# Fitting a helical minibinder to mannose-6-phosphate isomerase

This site on a bacterial mannose-6-phosphate isomerase posed a mixed chemical problem. Its strands and loops carried a proline and a few other nonpolar side chains among charged ones, so a 93-residue binder had to cover greasy patches without leaving buried charges unpaired. All structures and binding changes were computed by a model, not measured.

Target sequence: MTINTELEIGHRPWGRYEVLSVKEGYKVKRIIVVPKGKLSLQLHQYRSEHWVVVAGEAAVTNGEETLILTVNQSTYIPKQTKHRLENTTDHELVIIEVQLGSYLGEDDIVRYEDVYDRIGQNN

Starting binder: GPSLVELVEMLLEAVKNGDYEGIEKARDMIADKAENSPDPNKYDNMFKLMVKLRPLYLAAKKNKGKDPKKVEELKQQMIAVAEQMLAEAKKLQ

This is the structural model for those sequences.
Amino acid sequence: MTINTELEIGHRPWGRYEVLSVKEGYKVKRIIVVPKGKLSLQLHQYRSEHWVVVAGEAAVTNGEETLILTVNQSTYIPKQTKHRLENTTDHELVIIEVQLGSYLGEDDIVRYEDVYDRIGQNN
Amino acid sequence: GPSLVELVEMLLEAVKNGDYEGIEKARDMIADKAENSPDPNKYDNMFKLMVKLRPLYLAAKKNKGKDPKKVEELKQQMIAVAEQMLAEAKKLQ
């Protein structure tokens, strides 16, 4: 008999993630982004991700694409693809993230610094 | 580079001076340092405080030059949060 008692929660400067399910080969997270919150531009070596917007509006960098996703819209992020999730609105953003891959540890991440001006878009 | 304590001191000084560009720079440096640490989960309390600071900062920025009494009230609330962040940074030292 397996007892599921507590969600794993990771707090971050943009909000938090909640681990909803962990099985061999996949992990499901709920990601909650505060108004105007932005995750780092990042890459994962061993996993791909599917993102579904369930509340709010997501500004998404997915490789070379920039997308605006609203409720019920989704995107697929391949392994080794730079991506970023941003909430440009005044209300909470919630996505469901399905991770698939051979290694799903939270340490499989490369972050790219994106301090206010990274490509000569300085004000 | 600067320590977590030094970065939070930079944040607090920027808040006191109403230096919104400085607030955003210091906040980003804190986030980068904590998120890139070997164990980001040890910064959970710092991250909660940063989330608490965010709406105060955005409201103060929106009201700058429009409602000086509101800006001052928000500044005092931001100072209180930044002081809690400083205490947290010292525990993590």

The binder presented helices 2 and 3 to the target. Each trial mutated the working design, initially the starting binder, and was compared with it.

## Around the target's P13 and R12

Trial 1 changed R to Y at position 27 in helix 2, where the arginine had hydrogen-bonded to the backbone of target P13. The model predicted about equally strong binding, and R27 stayed. Tyrosine lay against target R118 and I119 instead, apparently trading a hydrogen bond for packing of similar value.

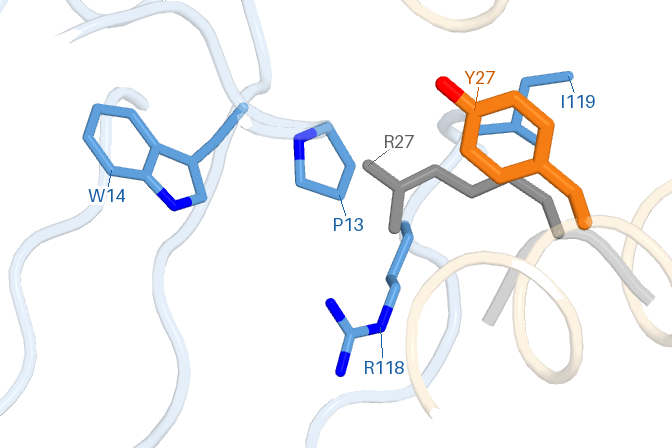
R to Y at position 27 near target P13, R118 and I119, with the old side chain gray, the new one orange and target residues blue. These views use one predicted model apiece and draw its polar contacts as dashes; a bond that most other predictions lack is treated as absent in the text.

Trial 2 changed P to K at position 40 in helix 3, where the proline had grazed target R12. This weakened predicted affinity and was dropped. The complex could not be placed reliably; a positive charge beside that arginine may have been unwelcome.

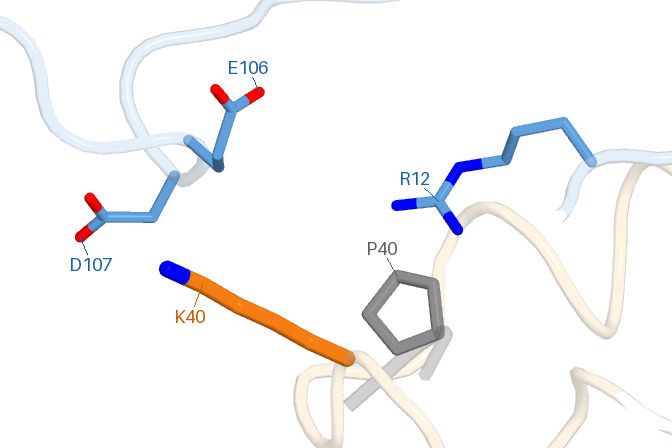
P to K at position 40, overlaid on the earlier pose, near target R12.

Trial 3 changed R to W at position 27, again removing the hydrogen bond to target P13. The modelled binder appeared to hold more tightly and became the working design. Tryptophan spanned target P13, R118 and I119, its larger ring system probably bridging the two loops as tyrosine had not. The pose shifted, and target R118 gained a salt bridge from binder E35 and a backbone hydrogen bond from binder D28.

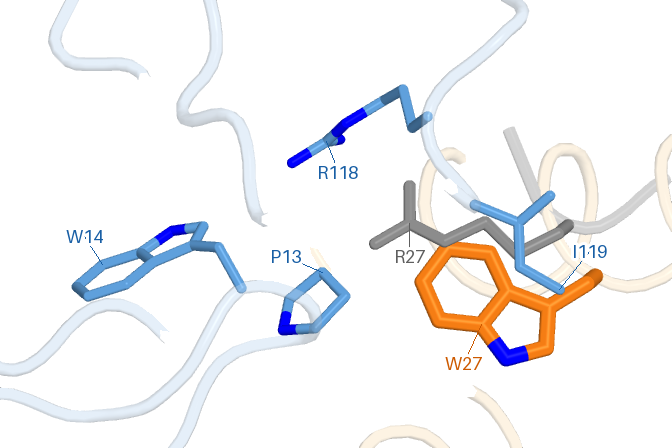
R to W at position 27 near target P13, R118 and I119.

Trial 4 changed F to D at position 47, V to D at 51 and R to H at 54, all in helix 3. The phenylalanine had covered target H11 through P13, the valine had touched P13, and the arginine had hydrogen-bonded to the backbone in both loops. Predicted binding was far weaker, and the set was discarded. No dependable pose emerged. Burying carboxylates against a proline and shortening the hydrogen-bond donor could both have contributed.

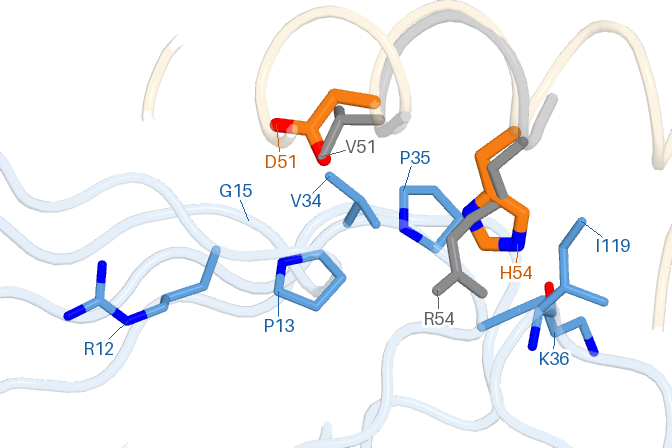
R to H at position 54 and V to D at 51, overlaid on the earlier pose, near target P13, K36 and I119.

## The I119 loop and the helices facing it

Trial 5 changed E to Y at position 24 in helix 2. The glutamate had touched target I119 and Q121, close to the like charge of D117. Computed binding was likely unchanged, so E24 remained. Tyrosine rested on target D117, and any relief of repulsion may have been offset by lost packing.

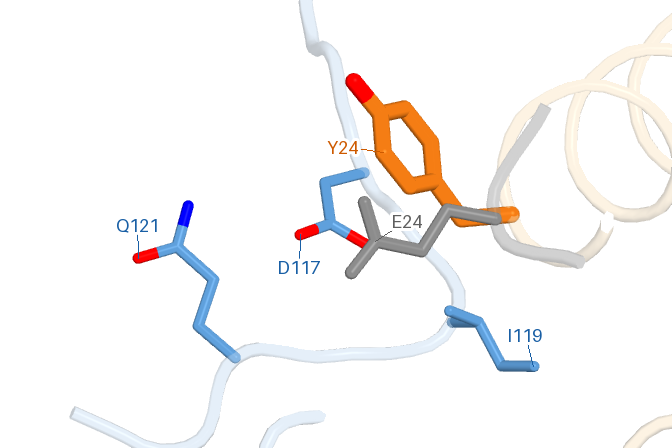
E to Y at position 24 near target D117, I119 and Q121.

Trial 6 changed I to L at position 23, R to E at 54 and L to D at 58. The isoleucine had brushed target I119, the arginine had bonded to the backbone of P13, K36, R118 and I119, and the leucine had leaned on K36. The variant was expected to bind far less strongly and was rejected. Binder L23 still brushed the target and E54 still touched I119, but D58 lost contact. Glutamate cannot donate arginine's hydrogen bonds, a plausible though unisolated cause.

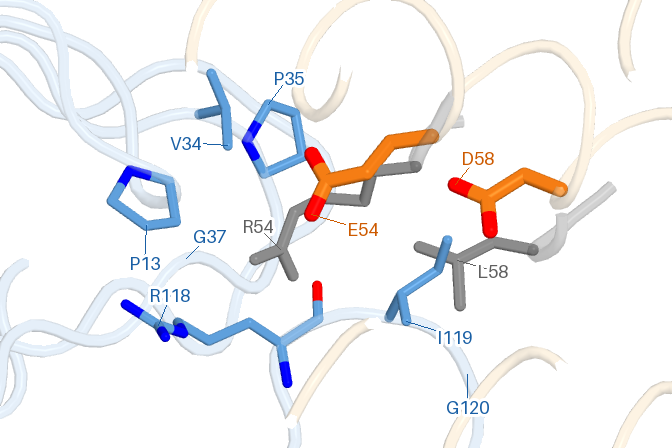
R to E at position 54 and L to D at 58 near target P13, R118 and I119.

Trial 7 changed W to Y at position 27, V to R at 51 and Y to F at 57. The tryptophan had bridged the loops, the valine had met target P13, and the tyrosine had met I119. Predicted affinity fell sharply, and none was kept. The pose was uncertain, but a smaller ring at 27 and a bulky charge at 51 could each have disturbed packing around the proline.

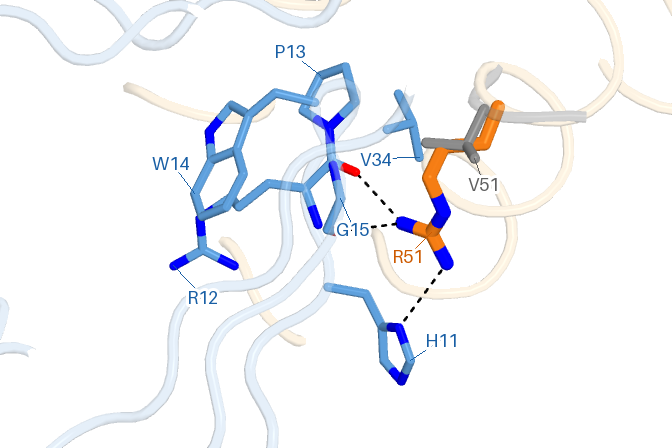
V to R at position 51 near target P13, W14 and V34.

Trial 8 changed D to R at position 28, D to H at 44 and F to Y at 47. The aspartates had hydrogen-bonded to target backbone, at D117 through I119 and at H11 respectively, while the phenylalanine had covered H11 through P13. The modelled binder appeared to hold far less tightly and was set aside. It found no convincing placement, perhaps because both carboxylate acceptors were gone.

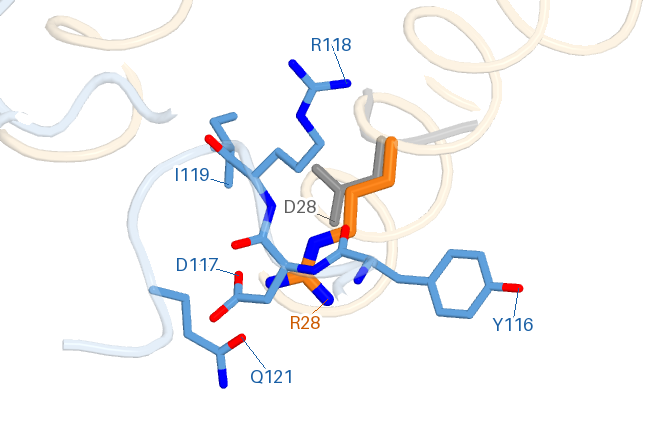
D to R at position 28, overlaid on the earlier pose, near target D117, R118 and I119.

Trial 9 changed E to W at position 35 in helix 2. The glutamate had touched target P13 and formed a salt bridge with R118. Predicted binding was far weaker, so E35 stayed. With no trustworthy pose, the likeliest explanation was a lost charge pair compounded by added bulk.

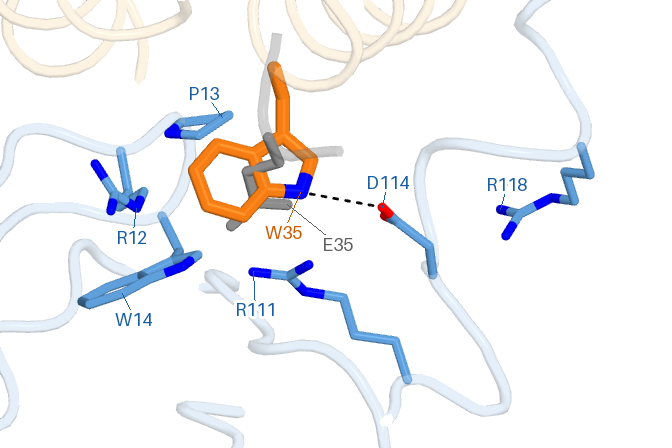
E to W at position 35 near target P13, R111 and R118.

## Helix 3 and the packing between the loops

Trial 10 changed K to E at position 61, where the lysine had only skimmed target Q121. Computed binding was likely equal, and the lysine was retained. Glutamate made no lasting contact, suggesting that charge mattered little here. The pose shifted and binder W27 left target R118 and I119, without evident cost.

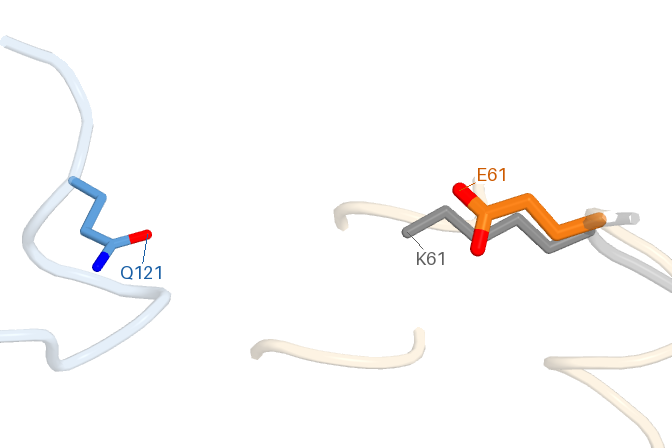
K to E at position 61 near target Q121.

Trial 11 changed K to Q at position 48, L to F at 53 and L to A at 56. The lysine had rested on target H11, and neither leucine had made steady contact. The variant was predicted to bind more strongly, and all three mutations entered the working design. Binder Q48 kept H11, F53 reached I119, and A56 stayed clear, while L58 gained contacts with target Q121 and N122. Added nonpolar packing may have helped, but no single mutation could be credited.

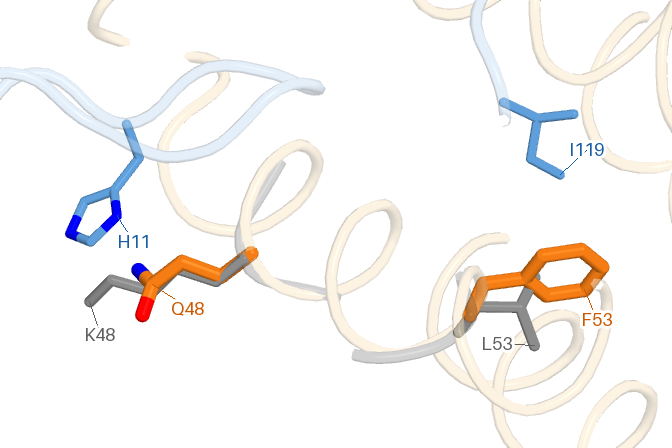
K to Q at position 48 and L to F at 53 near target H11 and I119.

Trial 12 changed W to R at position 27, where the tryptophan had lain across target P13, R118 and I119. This greatly weakened predicted affinity, so W27 stayed. Arginine hardly reached P13, the pose moved, and binder D28 lost backbone hydrogen bonds to target D117 and R118. The flat indole probably also helped to position its neighbors.

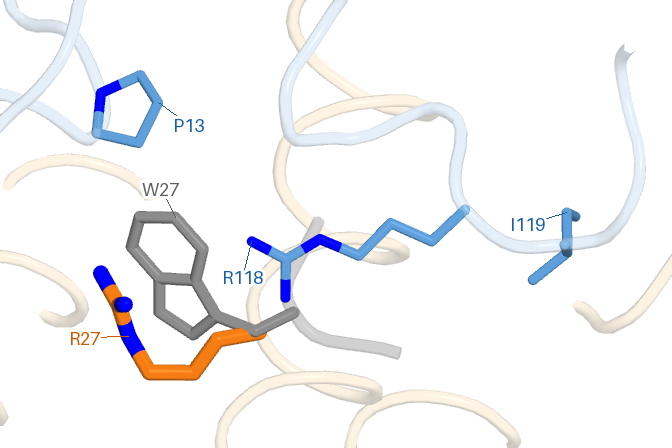
W to R at position 27 near target P13, R118 and I119.

Trial 13 changed I to F at position 23, D to R at 32 and V to I at 51. The isoleucine had grazed target I119, the aspartate had lacked a steady partner, and the valine had touched P13. The modelled binder appeared to hold less tightly and was dropped. Binder I51 added target W14 and V34, but F23 and R32 made no steady contact, and E24 and F53 lost I119. Those losses may have outweighed the gain.

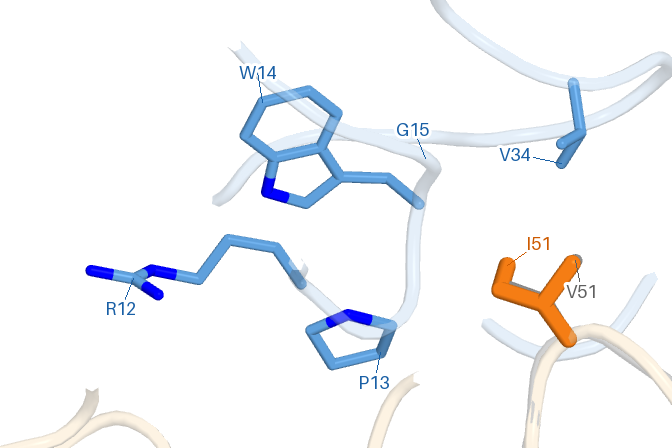
V to I at position 51 near target P13, W14 and V34.

Trial 14 changed D to V at position 44, Y to I at 57 and L to M at 58. These had touched, respectively, target H11, I119, and K36 along with G120 through N122. Predicted binding was far weaker, and the set was discarded. Binder V44 kept H11, but I57 lost contact and M58 settled on target P35 and K36. In the shifted pose, binder E24 and W27 also left I119, suggesting a loosened grip on that loop.

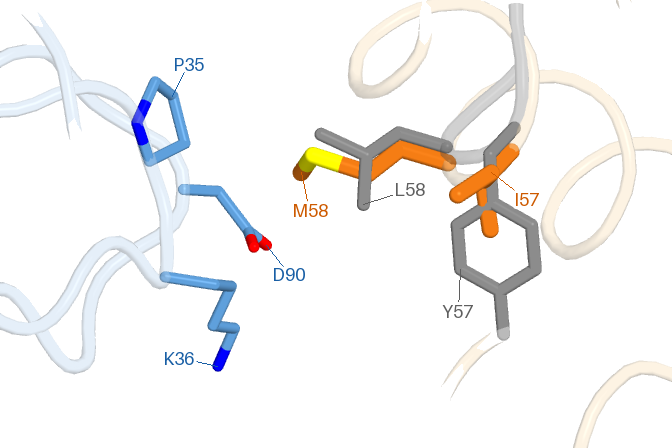
L to M at position 58 and Y to I at 57, with the old binder overlaid on the new pose, near target P35 and K36.

## Beside the target's R111 and R12

Trial 15 changed D to W at position 32 in helix 2, where the aspartate had made no steady contact. Computed binding was likely stronger, and W32 joined the working design. Tryptophan lay on target R111, Y112 and E113, while binder E35 and N36 also engaged R111. Its broad face probably suited the tyrosine and the nonpolar stems of the charged residues.

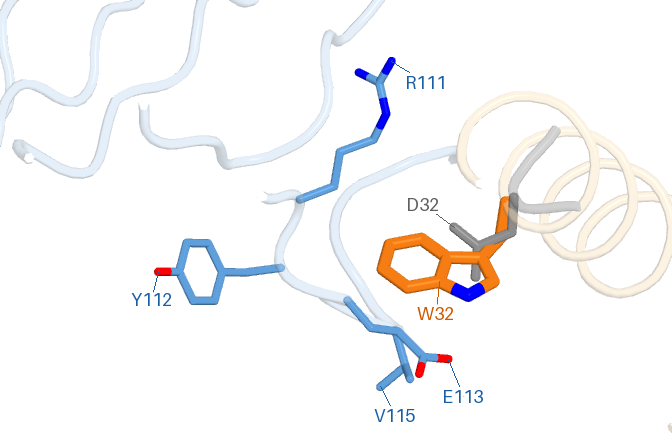
D to W at position 32 near target R111, Y112 and E113.

Trial 16 changed A to L at position 34, P to Q at 40 and P to A at 55. Only the proline at 40 had approached the target, grazing R12. The variant was expected to bind about as strongly and was not adopted. Binder Q40 hydrogen-bonded to R12, while L34 and A55 stayed clear. The pose shifted, and lost packing on target R118 and I119 may have cancelled the new bond.

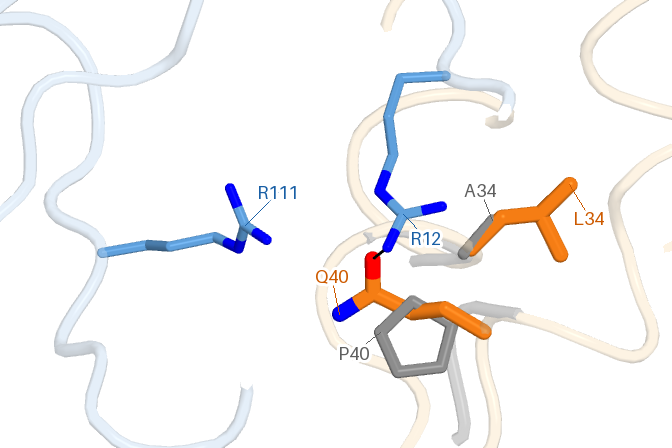
P to Q at position 40 and A to L at 34 near target R12 and R111.

## What the target wanted

The best design came from trial 15 and carried W27, W32, Q48, F53 and A56. Its interface was confidently modelled, and its predicted binding was far stronger than the starting binder's.

Final binder: GPSLVELVEMLLEAVKNGDYEGIEKAWDMIAWKAENSPDPNKYDNMFQLMVKFRPAYLAAKKNKGKDPKKVEELKQQMIAVAEQMLAEAKKLQ

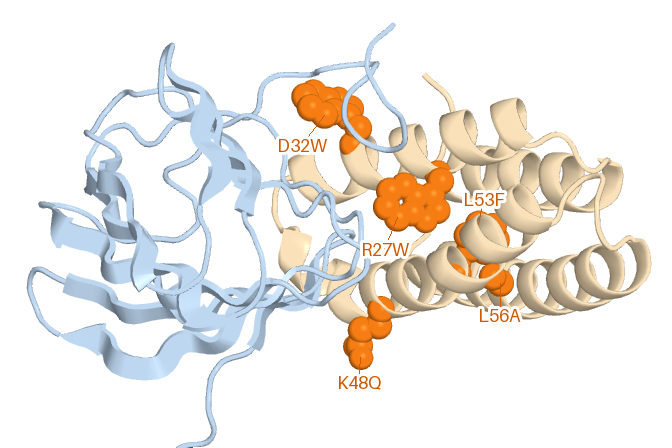
The final complex, with the target pale blue, the binder pale orange and side chains differing from the start as orange spheres.

The predictions favored broad aromatic faces on helix 2, with W27 against target P13 and I119 and W32 against R111 through E113. They also favored keeping E35 to pair with target R118. Binder A31, F47, M50 and V51 completed a nonpolar pocket around target P13.

Grouped mutations gave less certain support for keeping R54 as a donor to target backbone, aspartates at 28 and 44, and the packing of Y57 and L58. Binder positions 24 and 61 tolerated the substitutions tried. The predictions argued against arginine at 27, lysine at 40 and tryptophan at 35 and, more tentatively, against charge at 47 or 51 and acids at 54 or 58.